Substitutions in a minibinder against an MPN domain protein

The target is an MPN domain-containing protein from Lentisphaerota.

Target sequence: MNHQPWEEMMKLYVKEKSDLGYYASEPSSVFQEFKCLADADQESLWILGTNTKNKVKIKEMINLGGLDSCNVYPRIIFKRLIMTDCSAVIMIHNHPSGIPDPSNDDIRLTSIVKDGAKIFDIRLLDHIIVGENSYFSFREKNLI

Starting design: MSREERLAELLRIAKRLVPAEELEKAIDEIEEILGGDELSEEQKLDAYALAAYAQVRKYPKNPEGRRLLEEIREFLQ

Computed backbone of the complex, before any changes:
């Protein structure tokens, strides 16, 4: 069998790029880091957790598969951020269609995480949707 | 000791360190944000621990609070 499960392949790719301690700054730089997600045939949701100076402390996949269910993502995100003492978070996910425009579910997830982050005094820095050679940044569109 | 009993001890300590009304408000807010009635019992324990963490961390100079934050992290693992 010459296929790895899609989840496993994405974990291997991110593991190769898992040197932490770099600075998350521009949406375009984050897009370049996650550009490989444009080649995926499934949606995935990732986070970058940072300190107060935007130095990356964690890079983790939260979910593999569609985002049309919001049943667990905010709890998982905040649990991971708290356990690693992060001060800020960037969400990244991909659209297999190649079109990075946000869905209604993407907008709802962003709003829920923004509200939860206020409780924890964690900044939601951005939500970046990766498409084919392009991205959508909620911050650039003033939606955060 | 069960996770419920551990959480009760963590919350008892938190109530001595932060205003009780603010802790209760944070518990209600985070439970609702994280799924409300759809949370399992284990997920509710996590939610309550997260709410306590959020309140206690507002008082960073209290050494008992700093110890409690580490205990909450262990509970969440």
């Amino acid at each position: 069998m010459n296929h790895q499960p899609w989840e496993e392949m994405m974990k291997l790719y991110v593991k190769e790029k898992s040197d932490l301690g770099y600075y998350a700054s521009e949406p375009s730089s984050v897009f370049q880091e996650f550009k490989c997600l444009a080649d995926a045939d499934q949606e995935s949701l990732w986070i970058l957790g940072t300190n107060t100076k935007n130095k990356v402390k964690i890079k983790e996949m939260i979910n593999l598969g569609g985002l049309d269910s919001c049943n667990v993502y905010p709890r998982i995100i905040f649990k991971r951020l708290i356990m690693t003492d992060c001060s800020a978070v960037i969400m990244i996910h991909n659209h297999p269609s190649g079109i990075p425009d946000p869905s209604n579910d993407d907008i709802r997830l962003t709003s829920i995480v923004k509200d939860g982050a206020k409780i924890f005094d964690i900044r939601l820095l951005d939500h970046i949707i990766v498409g084919e050679n392009s991205y959508f940044s909620f911050r650039e569109k003033n939606l955060i | 000791m069960s996770r419920e009993e551990r959480l009760a001890e963590l919350l008892r300590i938190a109530k001595r360190l932060v205003p009780a009304e603010e802790l209760e408000k944070a518990i209600d807010e985070i439970e609702e944000i994280l799924g409300g009635d759809e949370l399992s019992e284990e997920q509710k324990l996590d939610a309550y621990a997260l709410a306590a963490y959020a309140q206690v961390r507002k008082y960073p100079k209290n050494p008992e609070g700093r110890r409690l934050l580490e205990e909450i992290r262990e509970f969440l693992q």

All structures and outcomes here come from computational prediction, and real binding may differ.

The 77-residue binder rests mainly against two target helices. Its second helix places Ile30, Ile33 and Leu34 on a largely hydrophobic patch that includes target Pro74, Ile119 and Phe120. Its third helix adds Leu50, Tyr53 and Ala54 against target Ile82 and Phe120, while Asp46 pairs with target Arg75 and Lys79. From its fourth helix, Arg73 reaches target Asp85. Each candidate is compared with the parent, the leading design at that point. Substituted residues always belong to the binder.

1. The first candidate has alanine in place of Leu50, which contacts target Ile82 and Phe120. In simulations of the complex, it is predicted to bind about as favorably as the parent, which is retained. Ala50 reaches only Phe120, but binder Tyr53 gains a hydrogen bond to target Asp85, perhaps compensating.

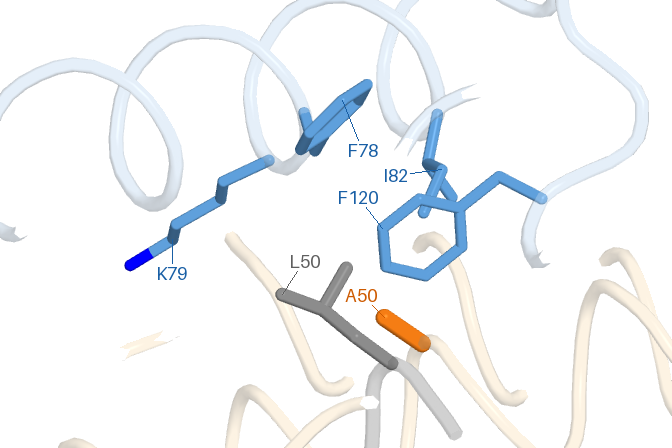
Alanine in place of Leu50 near target Ile82 and Phe120, with the old side chain gray, the new one orange and target residues blue. Each close-up shows one of several predicted models, with close polar atoms joined by dashes; the text counts only contacts that most of the models share.

2. Next comes tryptophan in place of Leu50, facing the same two target residues. The modelled complex seems more loosely bound, and leucine stays. No reliable binding arrangement emerges, possibly because the large, rigid ring does not fit between the helices.

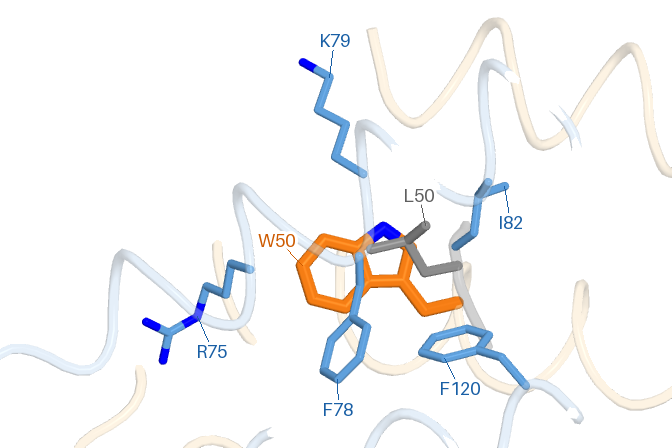
Tryptophan in place of Leu50, with target Phe78, Ile82 and Phe120.

3. Valine goes in place of Ile30, which touches target Ile119 and Phe120, and glutamate in place of Gln43, which lies against target Arg75. Binding is expected to increase, and this candidate becomes the parent. Val30 keeps only the Phe120 contact, while Glu43 forms a salt bridge with Arg75. The charge pairing plausibly helps, though either substitution could be responsible.

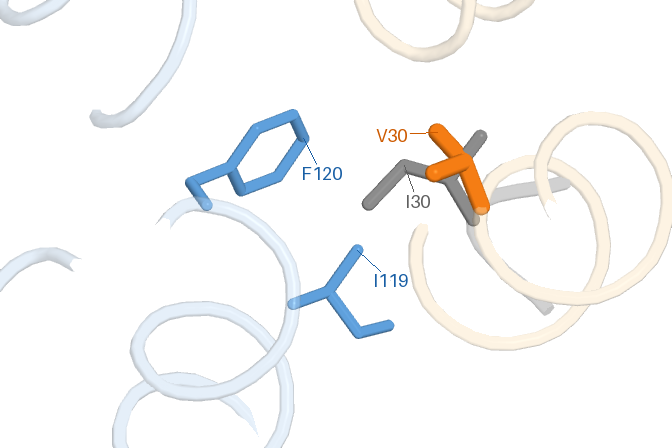
Valine in place of Ile30, beside target Ile119 and Phe120.

4. This candidate has tyrosine in place of both Leu50 and Leu76, the latter resting on target Lys79 and Met83. The computational screen predicts weaker binding, so neither is kept. The binder's placement becomes uncertain, and crowding at position 50 may again contribute.

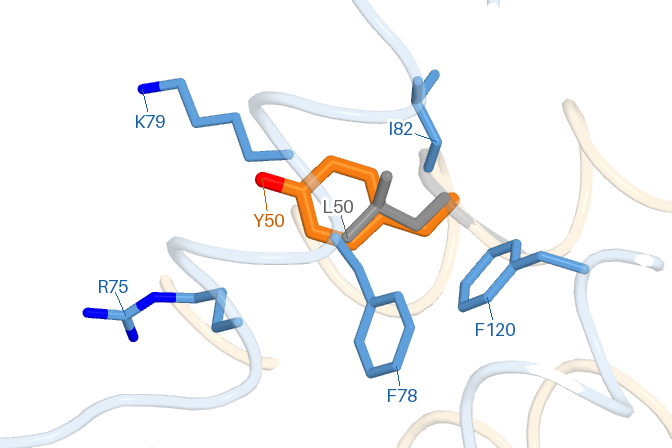
Tyrosine in place of Leu50, with target Lys79, Ile82 and Phe120.

5. Phenylalanine in place of Leu50 accompanies methionine in place of Arg73. The arginine hydrogen-bonds to the backbone of target Ile82, touches Met83 and pairs with Asp85. Much predicted affinity is lost, and the parent stands. The model settles on no dependable arrangement; the added ring, the missing charge or both could be at fault.

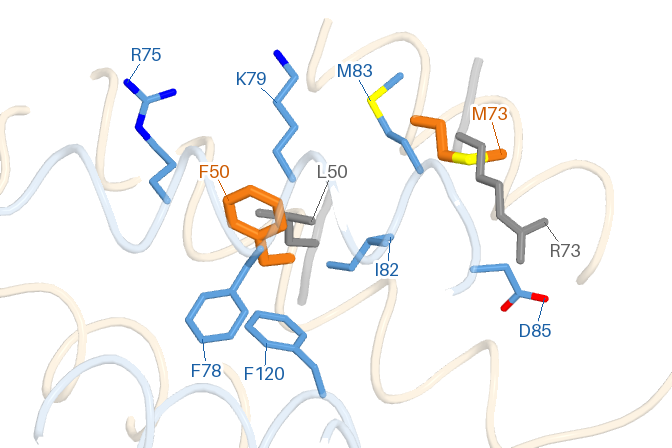
Phenylalanine in place of Leu50 and methionine in place of Arg73, with target Ile82, Asp85 and Phe120.

6. Phenylalanine goes in place of Gly35, a second-helix residue that only grazes target Asn71. This strengthens predicted binding and is carried forward. Phe35 lies against target Arg75 and hydrogen-bonds to it through its own backbone, while binder Leu34 gains target Phe78 and Phe120, and Val30 shifts from Phe120 to Ile119. Aromatic rings pack well against arginine, and replacing glycine may also steady the helix.

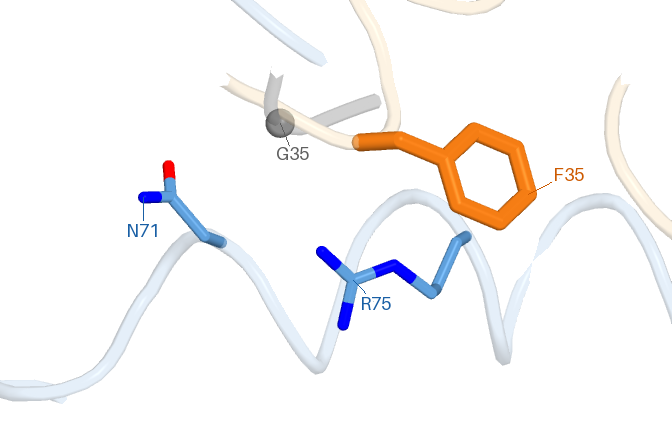
Phenylalanine in place of Gly35, near target Asn71 and Arg75.

7. Arginine in place of Glu43 and serine in place of Arg73 alter the residues paired with target Arg75 and Asp85, respectively. In simulations, this candidate is predicted to bind far less favorably, and it is dropped. Its position on the target is unresolved. Probably neither salt bridge can survive, since one charge is reversed and the other removed.

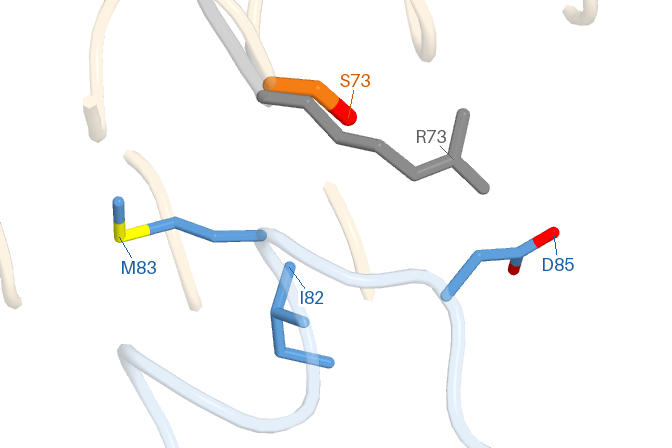
Serine in place of Arg73, overlaid on the parent's pose, with target Ile82, Met83 and Asp85.

8. Threonine goes in place of Glu29, which brushes target Ile119, and isoleucine in place of Leu34, which contacts target Arg75, Phe78 and Phe120. The modelled complex seems looser, and the parent is unchanged. Thr29 settles on Ile119 and Ile34 adds target Pro74 and Gly116, though Val30 loses Ile119. The contacts do not explain the decline, but both new residues branch near the backbone, which helices tend to disfavor.

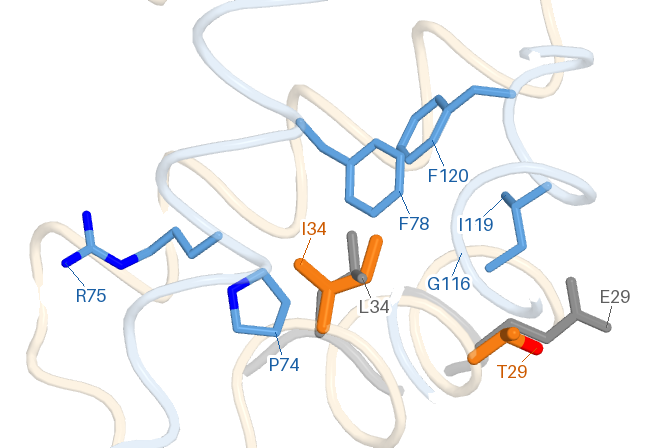
Isoleucine in place of Leu34 and threonine in place of Glu29, with target Pro74, Phe78, Ile119 and Phe120.

9. Arginine in place of Glu43, the partner of target Arg75, now appears alone. Binding is expected to decrease sharply, so glutamate stays. Arg43 sits close to Arg75, and Leu50 loses target Ile82. Repulsion between the positive charges is the likely cause, and could account for much of candidate 7's result.

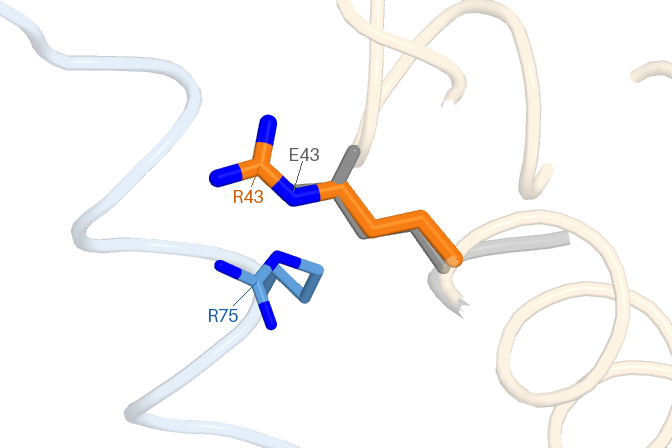
Arginine in place of Glu43, next to target Arg75.

10. Glutamate goes in place of Phe35, which covers target Arg75, and isoleucine in place of Leu50, which meets target Ile82 and Phe120. The screen predicts much weaker binding, and both are discarded. No trustworthy complex is obtained, so the loss of the ring cannot be separated from the altered shape at position 50.

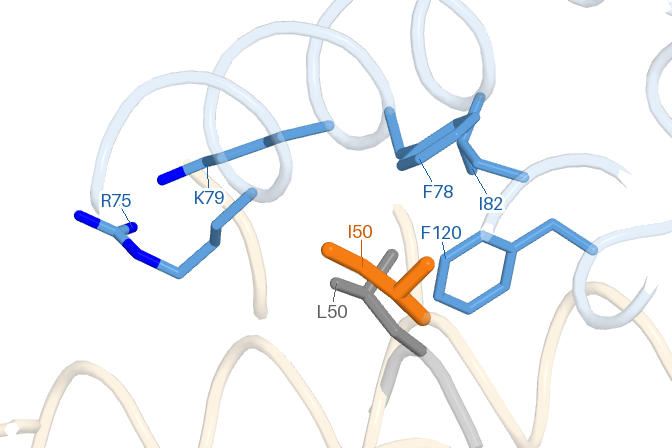
Isoleucine in place of Leu50, with target Phe78, Ile82 and Phe120.

11. This candidate has tryptophan in place of Arg73, the neighbor of target Ile82, Met83 and Asp85. A large amount of predicted affinity is lost, and arginine remains. As with methionine and serine here, the binder finds no clear placement, suggesting that the positive charge facing Asp85 matters.

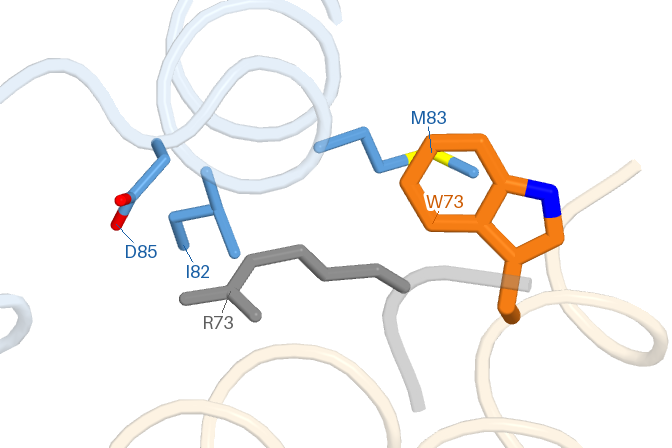
Tryptophan in place of Arg73, with target Ile82, Met83 and Asp85.

12. Arginine goes in place of Val30, which touches target Ile119, and phenylalanine in place of Leu76, which contacts target Lys79, Ile82 and Met83. The pair weakens predicted binding and is not adopted. Phe76 keeps those neighbors but loses a backbone hydrogen bond to Lys79. Arg30 makes no lasting contact, and binder Ile33, Leu34 and Phe35 each lose one, hinting that a long, charged side chain unsettles the second helix.

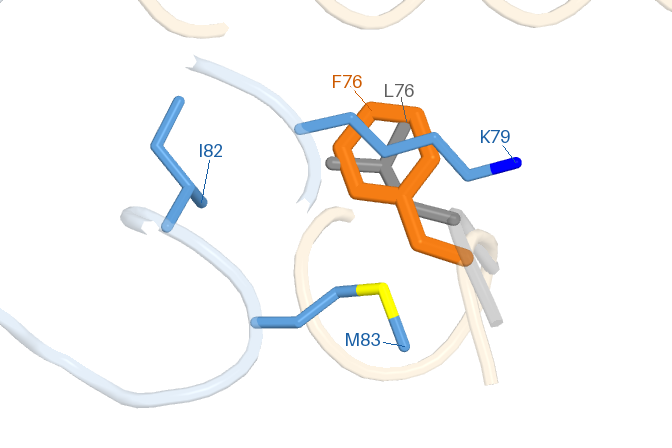
Phenylalanine in place of Leu76, with target Lys79, Ile82 and Met83.

13. Glutamine goes in place of Glu24, a second-helix residue with no consistent target contact. In simulations, this candidate is predicted to bind more favorably, and it becomes the parent. Gln24 also stays clear of the target, while Arg73 trades its hydrogen bond to target Ile82 for packing against it. The contacts offer no clear explanation.

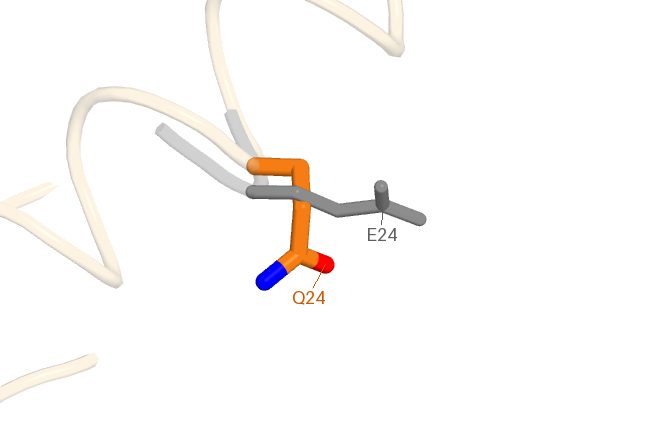
Glutamine in place of Glu24, with no target residue near enough to draw.

14. Next is leucine in place of Val30, which rests on target Ile119. The modelled complex seems far more loosely bound, so valine stays. Leu30 touches target Phe120 instead. Although still hydrophobic, its longer, differently branched shape may seat the helix poorly.

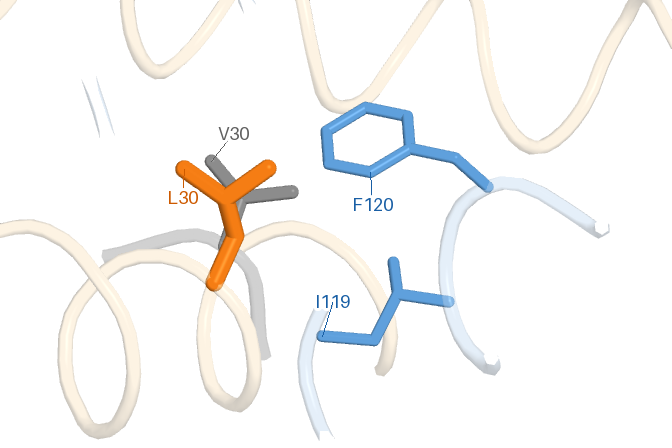
Leucine in place of Val30, beside target Ile119 and Phe120.

15. Asparagine goes in place of Glu43, which pairs with target Arg75, and lysine in place of Arg73, which touches target Ile82 and Met83 and pairs with Asp85. Binding is expected to increase, and both pass into the parent. Lys73 preserves the salt bridge, whereas Asn43 leaves the interface. Binder Glu38, in a loop, now hydrogen-bonds to the backbone of target Asn71, and Leu34's backbone bonds to Arg75. These new bonds may outweigh the lost charge pair, though neither substitution can be credited alone.

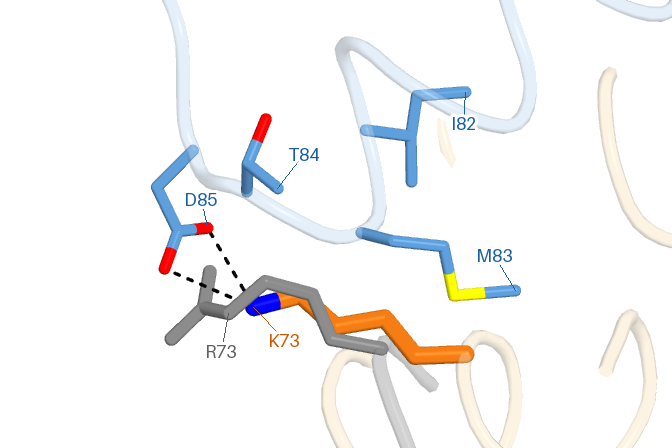
Lysine in place of Arg73, with target Ile82, Met83 and Asp85.

16. Glutamate goes in place of Asn43, which has no stable target contact, and methionine in place of Leu50, now touching only target Phe120. The screen predicts weaker binding, and the parent is kept. Glu43 regains its salt bridge to target Arg75, and Met50 adds target Phe78, Lys79 and Ile82. However, Glu38 loses both Asn71 and its own salt bridge to Arg75, so the two glutamates may compete for one partner.

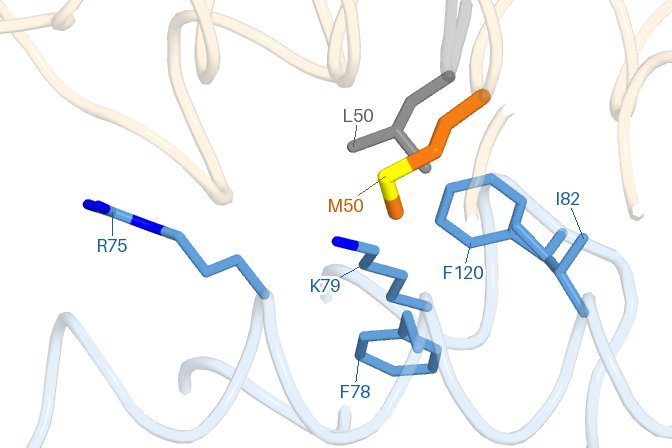
Methionine in place of Leu50, with target Phe78, Lys79, Ile82 and Phe120.

17. Leucine in place of Val30, against target Ile119, is tried in the newer parent. Much predicted affinity is again lost, and valine is retained. Leu30 touches both Ile119 and Phe120, but Leu34 loses Phe120, and the hydrogen bonds from Leu34 and Glu38 disappear. Leucine probably displaces its neighbors.

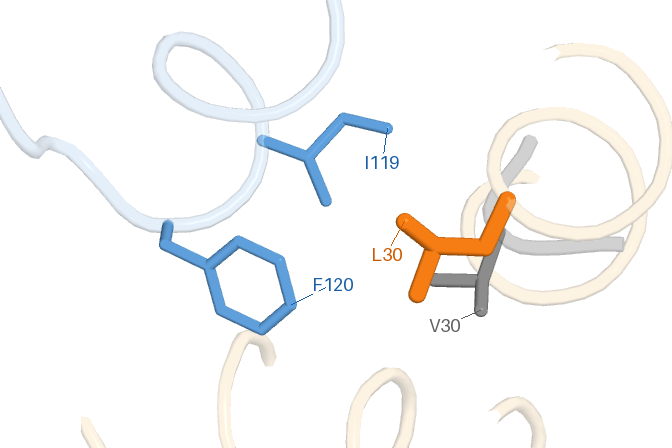
Leucine in place of Val30 in the newer parent, with target Ile119 and Phe120.

The best design is candidate 15, which differs from the start by Gln24, Val30, Phe35, Asn43 and Lys73. It is predicted to bind far better than the start, with a confidently modelled interface.

Final design: MSREERLAELLRIAKRLVPAEELQKAIDEVEEILFGDELSEENKLDAYALAAYAQVRKYPKNPEGRRLLEEIKEFLQ

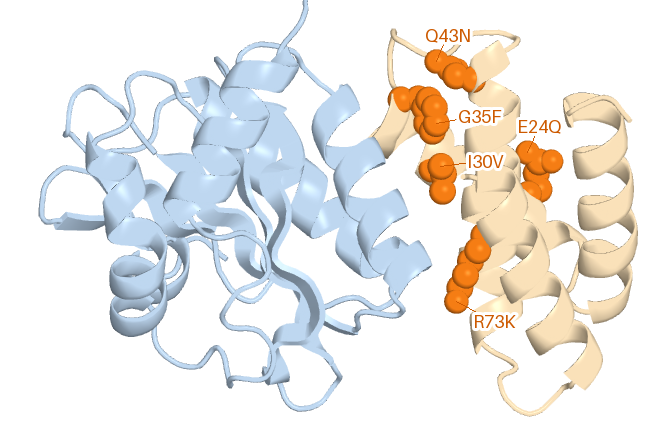
The final complex, with the target pale blue, the binder pale orange and side chains that differ from the start as orange spheres.

The predictions favor hydrophobic side chains of modest size over target Phe78, Ile119 and Phe120, supplied by binder Val30, Ile33, Leu34, Leu50 and Ala54, with Tyr53 covering target Ile82. Around target Arg75, they favor an aromatic ring at binder position 35 and a single acidic partner, here Glu38, which also holds target Asn71. At position 73 they favor lysine or arginine to meet target Asp85, while binder Asp46 and Arg57 pair with target Lys79 and Asp121. The predictions argue against leucine or arginine at position 30, aromatic rings at 50, a positive charge at 43 and an uncharged residue at 73.